Minibinder design against a Micromonospora SUKH-4 immunity protein

Target, the SUKH-4 immunity protein from Micromonospora: MSSLTKLDGWESLSPGLREQLASVDLPELLRLDEYDLFLLGPDLILRDGMLRFGYATDGLGGEFCLDLDTGAVLVIDETTAPTFVNSSLELFARSLHLVAGLAPAISGGDPDRWEDAKNEIRRVIEEWDAPAMIEENYWEFLSWEFAAGNYADQSDL

Starting binder: MVSEERIELLLELLRENLPGYEIIDAEAEGEKLAVYLEEEGDLFLIRFYVAKNGRIAFGVISRNNPEKAREIKAKLYDVRKKFKALN

Predicted complex (target, then binder):
């Protein structure tokens, strides 16, 4: 399933970029309990070497962009400097799928399971993409919010 | 390790931004801070992780009052912004 090929703006990308991006498997949504941490689209917007492909209304919030010069994924809030997310779009997709698979633990009512999920997320993402776990980067910060219970279903507490 | 100065700043910001809640205890360990709040017999736990650059991650735990827990969370985004600006 190539999630990007269905977005408005896909046909405006160069053929080479379309070929590069056609196989990336991004989910349409990452939701933990009532919190939306990633939403695909709605449009692809290319500006000044940055390709905006998604956004989040919760967590750090902002727009997810692929930096076409470096290959990195950044999250950008209009009021702050960009925050590093992953070294590549493929690693971002893998990271989203990892977190989605741990949603029952993250959103459940057991703090020990929040801690276990945080440890697994940090271990696996660091192995895949060490820069993503440098302090203050997106996944590193978000892992602490997982451990803190910020995305837990309050009715299960 | 969260410094005493940062702990006191965070507690003061909580008092300013959560009127009507009483801080009944605060426990620090390394970069973690747990703050216990009470309001009209309801107990709330805020779990903080404090980064060196002043960014804070948090979660609010309440067994019996999820609506107020969400209200506390909303105020904590303001607290996060204020804490970061002062650090």
């Amino acid at each position: 399933m190539s999630s990007l090929t269905k977005l408005d703006g896909w046909e405006s990308l160069s053929p080479g970029l379309r070929e590069q991006l056609a196989s990336v498997d991004l989910p349409e949504l990452l939701r933990l309990d009532e919190y939306d941490l990633f939403l695909l689209g709605p449009d692809l917007i290319l500006r000044d070497g940055m390709l905006r492909f998604g956004y989040a209304t919760d967590g750090l919030g902002g727009e997810f962009c692929l930096d076409l010069d470096t290959g990195a994924v950044l999250v950008i809030d209009e009021t702050t400097a960009p925050t590093f997310v992953n070294s590549s779009l493929e690693l971002f997709a893998r990271s989203l799928h990892l977190v989605a698979g741990l949603a029952p633990a993250i959103s459940g009512g057991d703090p020990d399971r929040w801690e276990d999920a945080k440890n697994e997320i940090r271990r696996v993402i660091e192995e895949w993409d060490a820069p993503a776990m440098i302090e203050e980067n997106y996944w590193e910060f978000l892992s602490w919010e997982f451990a803190a219970g910020n995305y837990a279903d309050q009715s299960d507490l | 390790m969260v410094s005493e100065e940062r702990i006191e700043l965070l507690l003061e910001l909580l008092r300013e931004n959560l009127p009507g809640y009483e801080i009944i205890d605060a426990e620090a360990e390394g970069e973690k801070l747990a703050v216990y709040l009470e309001e009209e017999g309801d107990l709330f736990l805020i779990r903080f992780y404090v980064a060196k650059n002043g960014r804070i991650a948090f979660g609010v735990i309440s067994r019996n009052n999820p609506e107020k827990a969400r209200e506390i969370k909303a105020k904590l985004y303001d607290v996060r912004k204020k804490f970061k600006a002062l650090n």

All structures and changes in binding described here were predicted by computer, and none was observed experimentally.

Step 1. The binder's third strand received R47->F and Y49->Q, and the pair scored far below the starting design. R47 had rested on the target's W114 and A148 and hydrogen-bonded to the backbone of A147, while Y49 had covered W144, A147 and A148. The variant could not be placed reliably on the target. Losing either the arginine's hydrogen bond or the aromatic cover over W144 may have contributed.

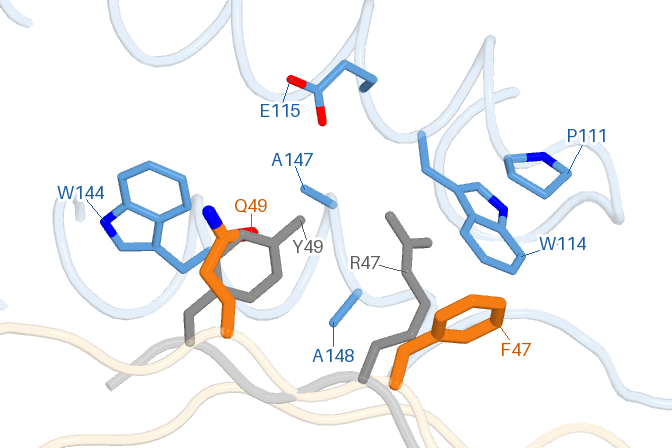
R47->F and Y49->Q near target W114, W144, A147 and A148, with old side chains in gray, new ones in orange and target residues in blue. Each close-up shows one of several predicted models, with close polar atoms joined by dashes; the text counts only contacts that most of the models share.

Step 2. I61->Y, on the fourth strand, scored below the starting design. Isoleucine had packed against the target's W114 and L157. Tyrosine kept those partners, reached G149 and hydrogen-bonded to the backbone of A148 and G149. The extra contacts brought no benefit, perhaps because this hydrophobic site suited the shape of isoleucine better.

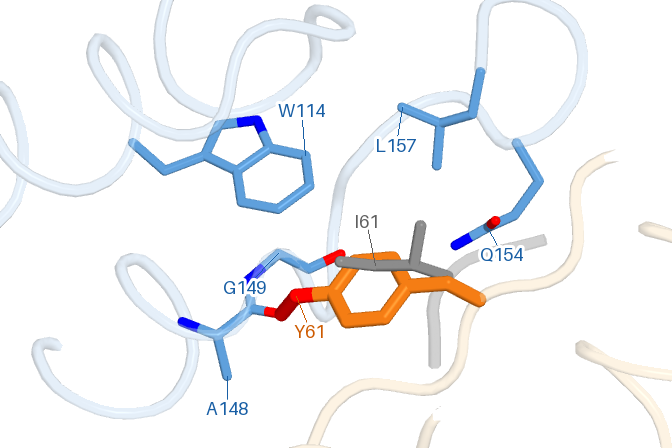
I61->Y with target W114, A148, G149 and L157.

Step 3. With R80->I in the second helix, the binder scored below the starting design. The arginine had lain against the target's F141 and formed a salt bridge with E145, whereas isoleucine made no lasting contact. The position probably needed both reach and positive charge.

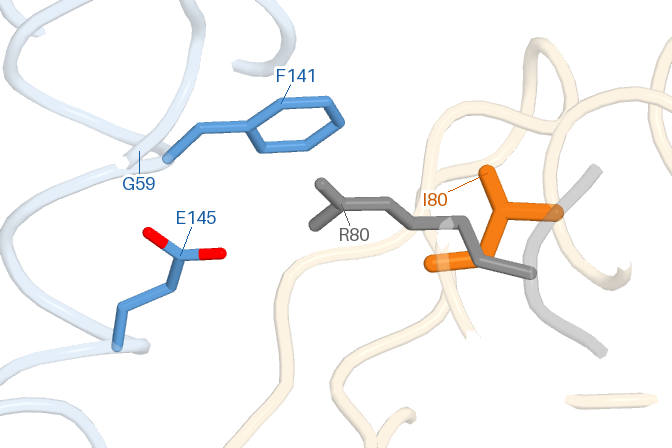
R80->I with target F141 and E145.

Step 4. I56->L, on the fourth strand, scored above the starting design and became the current lead. Both side chains only grazed the target's F141. Elsewhere, the binder's K73 gained packing against target Y35, so a small shift in the binder may have helped, but the contacts at position 56 did not explain the gain.

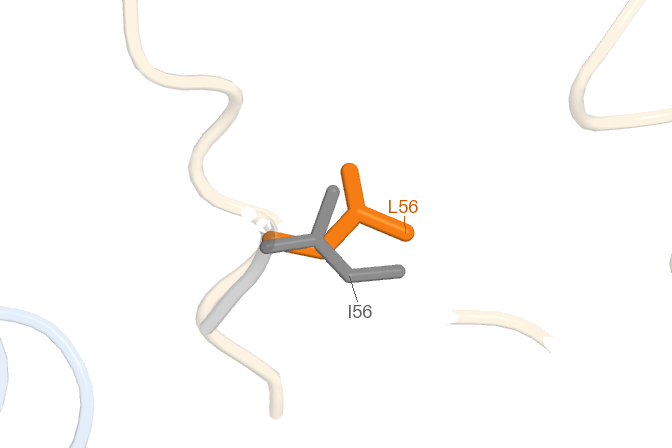
I56->L, with no target residue near enough to be drawn.

Step 5. R55->W and A57->G, both on the fourth strand, together scored below the current lead. Tryptophan kept the arginine's packing on target F141 and added L60 and T80, but lost its hydrogen bond to the backbone of E136. Alanine had fitted against F141, W144 and E145, while glycine only brushed F141 and E145. Nearby, the binder's K52 traded a backbone hydrogen bond for a salt bridge with target E135, and the binder's E31 came close to that same negative charge. The lost packing or this repulsion could have mattered, and neither mutation could be blamed alone.

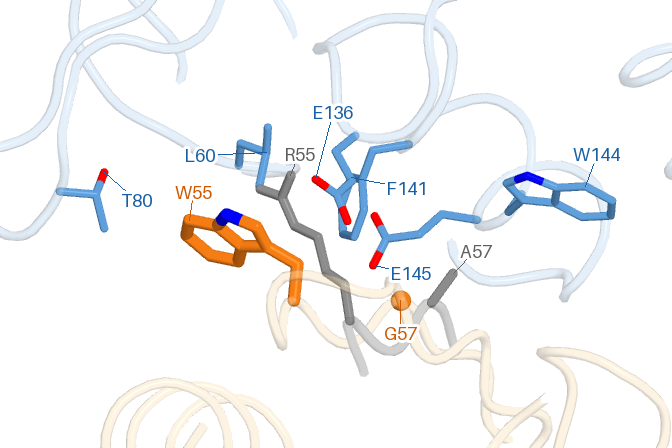
R55->W and A57->G with target L60, T80, E136, F141, W144 and E145.

Step 6. Next came F58->L on the fourth strand, which scored below the current lead. Phenylalanine had only skimmed the target's E145, A148 and N150, and leucine made a backbone hydrogen bond to E145. These contacts did not account for the drop. The ring may have helped hold the strand in position.

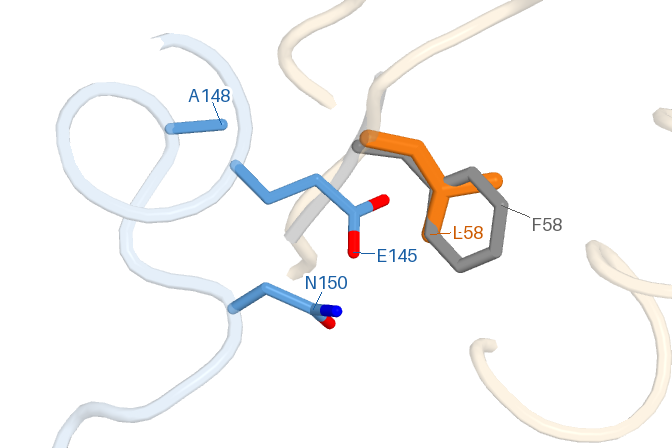
F58->L with target E145, A148 and N150.

Step 7. The loop mutation E31->Q was combined with L56->I, which restored the original residue. The variant scored above the current lead and replaced it. Position 31 had no steady target contact before or after, and position 56 still grazed F141. Elsewhere, the binder's Y49 gained a hydrogen bond to W144, R63 a backbone-to-backbone bond with L157, and R70 packing on Q154. R55 lost its bond to the E136 backbone, R70 its salt bridge with E34, and K73 its packing on Y35. Since this design differed from the start only by E31->Q, that mutation accounted for its advantage over the start, possibly by removing a negative charge near the target's E135.

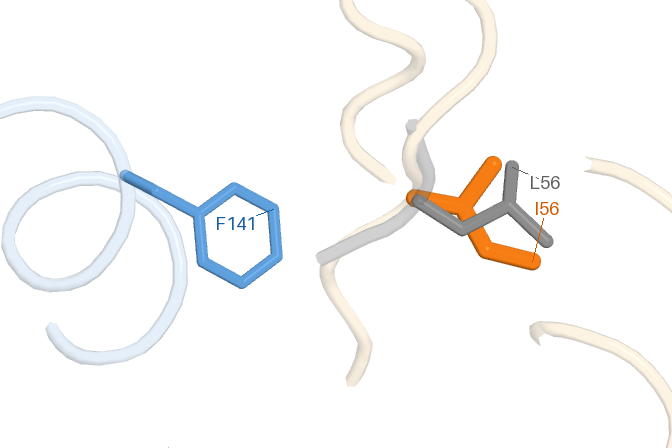
L56->I with target F141.

Step 8. V60->T on the fourth strand and R63->S in the following loop scored far below the current lead. V60 had made a backbone hydrogen bond to the target's Q154, and R63 a backbone-to-backbone bond with L157. No dependable bound structure emerged for the variant. Both new residues could in principle make such bonds, so the cause may have been a change in local shape from either mutation.

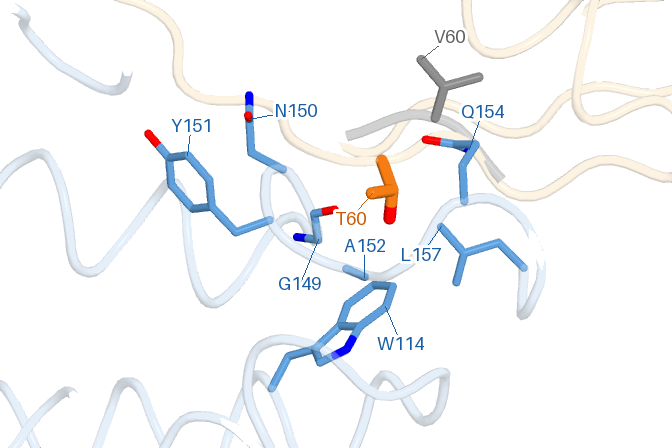
V60->T, with the variant superimposed on the earlier design's pose, near target N150, Y151, A152 and Q154.

Step 9. Y49->F, on the third strand, scored above the current lead and was carried forward. Tyrosine had packed on the target's W144 and hydrogen-bonded to it, and phenylalanine kept only the packing. The binder's F58 also gained a backbone-to-backbone hydrogen bond with target N150. The ring seemed to be the useful part, and removing the hydroxyl may have let the neighbouring strand settle against the target.

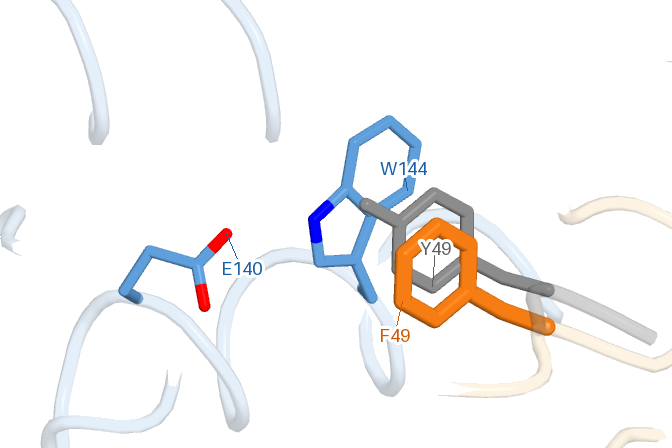
Y49->F with target E140 and W144.

Step 10. Pairing A57->V on the fourth strand with A69->F in the second helix gave a design that scored far below the current lead. A57 had sat against the target's F141 and E145, and A69 against Q154. The variant had no credible predicted pose. Larger side chains may have crowded these close contacts, though either mutation could have been responsible.

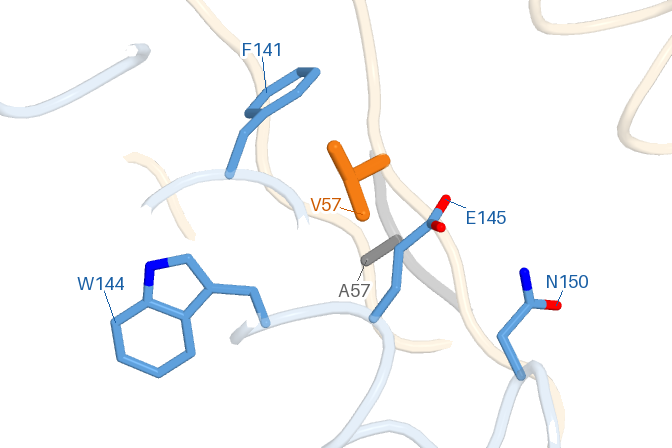
A57->V with target F141, W144, E145 and N150.

Step 11. I61->L scored far below the current lead. Leucine packed on the target's W114 and L157 just as isoleucine had, while the binder's A69 lost its contact with Q154. That hardly explained so large a drop. Taken with step 2, it suggested that the site favored isoleucine's particular shape, whose branch next to the backbone also suits a strand.

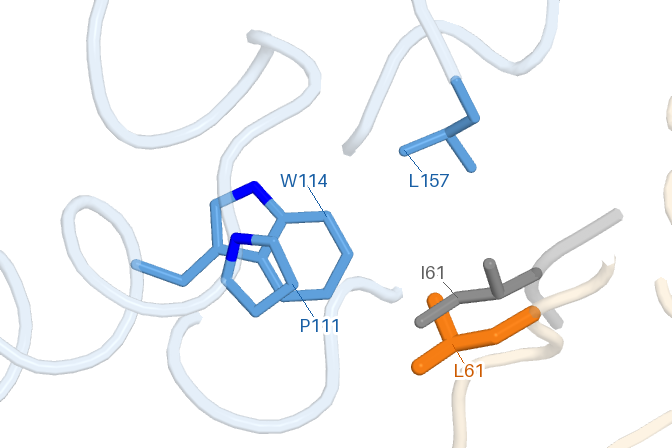
I61->L with target P111, W114 and L157.

Step 12. K52->E reversed a charge in the loop between the third and fourth strands, and it scored far below the current lead. Lysine had packed on the target's E135 and formed a salt bridge with it. Glutamate made only glancing contact with E135 and E136, which probably repelled it. The binder's N53 gained a hydrogen bond to E136 and P66 gained packing on Q154, but A51 left F141, A69 left Q154, and F58 lost its backbone pairing with N150.

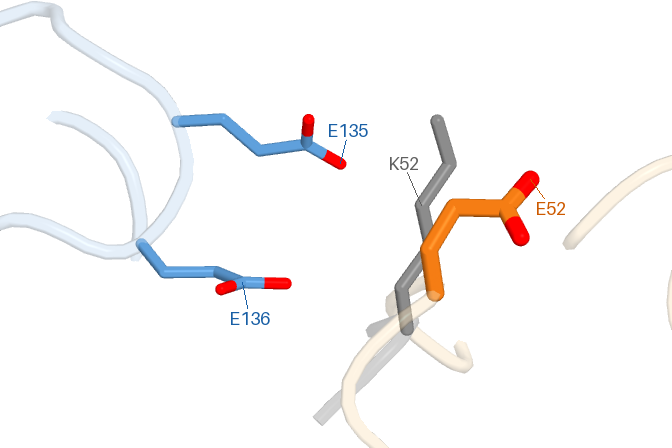
K52->E with target E135 and E136.

Step 13. The loop mutation R63->K scored about level with the current lead, which was kept. Arginine had leaned on the target's L157, while lysine had no consistent partner. That packing therefore appeared to add little.

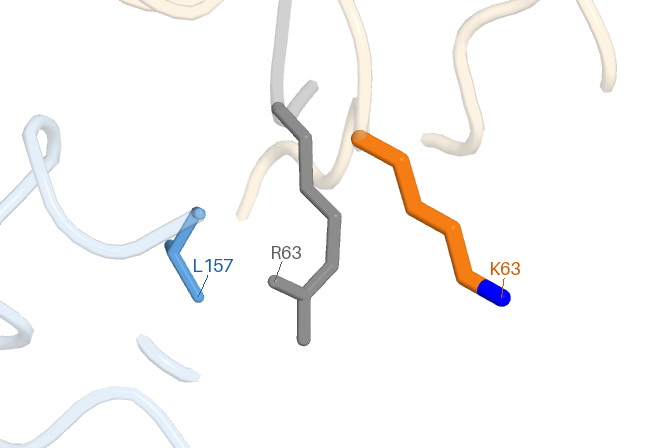
R63->K with target L157.

Step 14. F58->L was tried again, now alongside Q31 and F49, and scored far below the current lead. Here F58 had been hydrogen-bonded through its backbone to the target's N150, whereas leucine only brushed E145, A148 and N150. The binder's Y77 lost its hydrogen bond to N150, A51 its packing on F141, and A69 its packing on Q154. New contacts from Q31 to E135 and from R47 to A147 and A148 did not compensate. As in step 6, the ring may have been positioning the strand, and this time there was a pairing with N150 to lose.

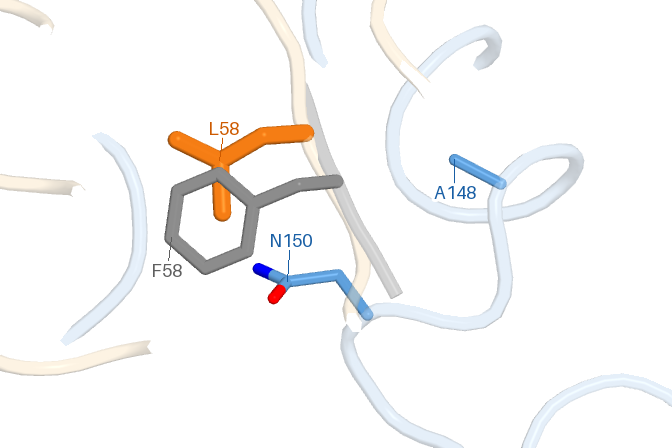
F58->L with target A148 and N150.

Step 15. G59->E, on the fourth strand, scored far below the current lead. Glycine had lain lightly against the target's A148, G149 and N150, and the variant could not be confidently positioned. There was probably no room for a large, charged side chain so near the target's backbone.

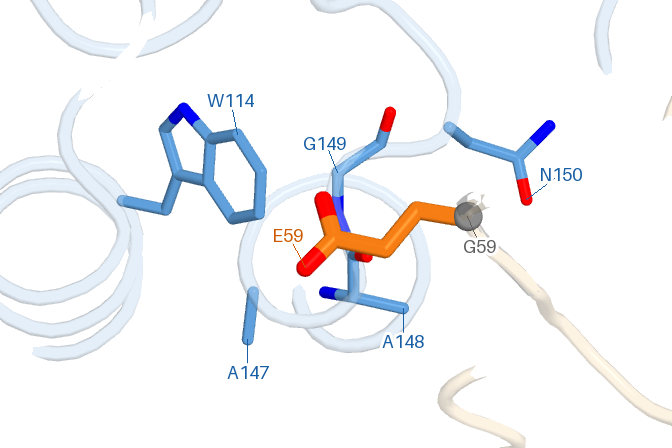
G59->E, with the variant superimposed on the earlier design's pose, near target A148, G149 and N150.

The best design was the lead from step 9, carrying E31->Q and Y49->F. It scored far above the start, and its interface was predicted with confidence.

Final binder: MVSEERIELLLELLRENLPGYEIIDAEAEGQKLAVYLEEEGDLFLIRFFVAKNGRIAFGVISRNNPEKAREIKAKLYDVRKKFKALN

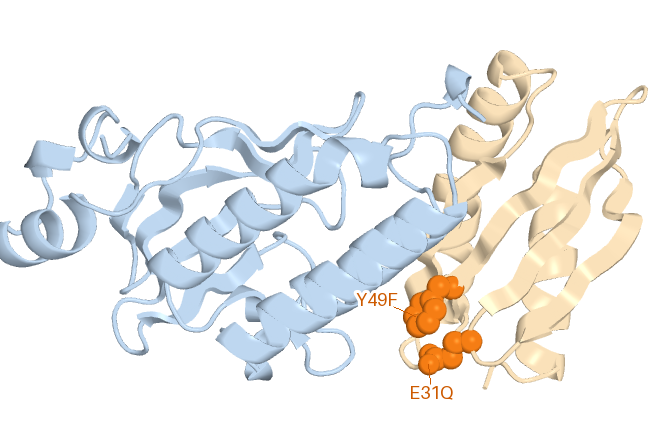
The whole final complex, with the target in pale blue, the binder in pale orange and the side chains that differ from the start as orange spheres.

For this target, the predictions favored a binder whose third and fourth strands covered the exposed aromatic residues. Phenylalanine at binder position 49 suited target W144, and isoleucine at 61 suited W114 and L157, with R47 also resting on W114. A51, R55 and A57 covered target F141. The binder's backbone at F58 and V60 bonded to target N150 and Q154, supported from the second helix by K73 and Y77 at N150 and by A69 and R70 at Q154. Phenylalanine at 58 and glycine at 59 were preferred to the replacements tried.

The predictions also favored long, positive side chains facing the target's acidic residues, with K52 at E135 and R80 at E145, and a neutral glutamine at binder position 31. Position 63 tolerated lysine as well as arginine. The changes to avoid were glutamate at 52 or 59, leucine at 58, leucine or tyrosine at 61, and isoleucine at 80. Keeping alanine at 57 and 69 and valine at 60 also looked prudent, although those positions were changed only in paired mutations.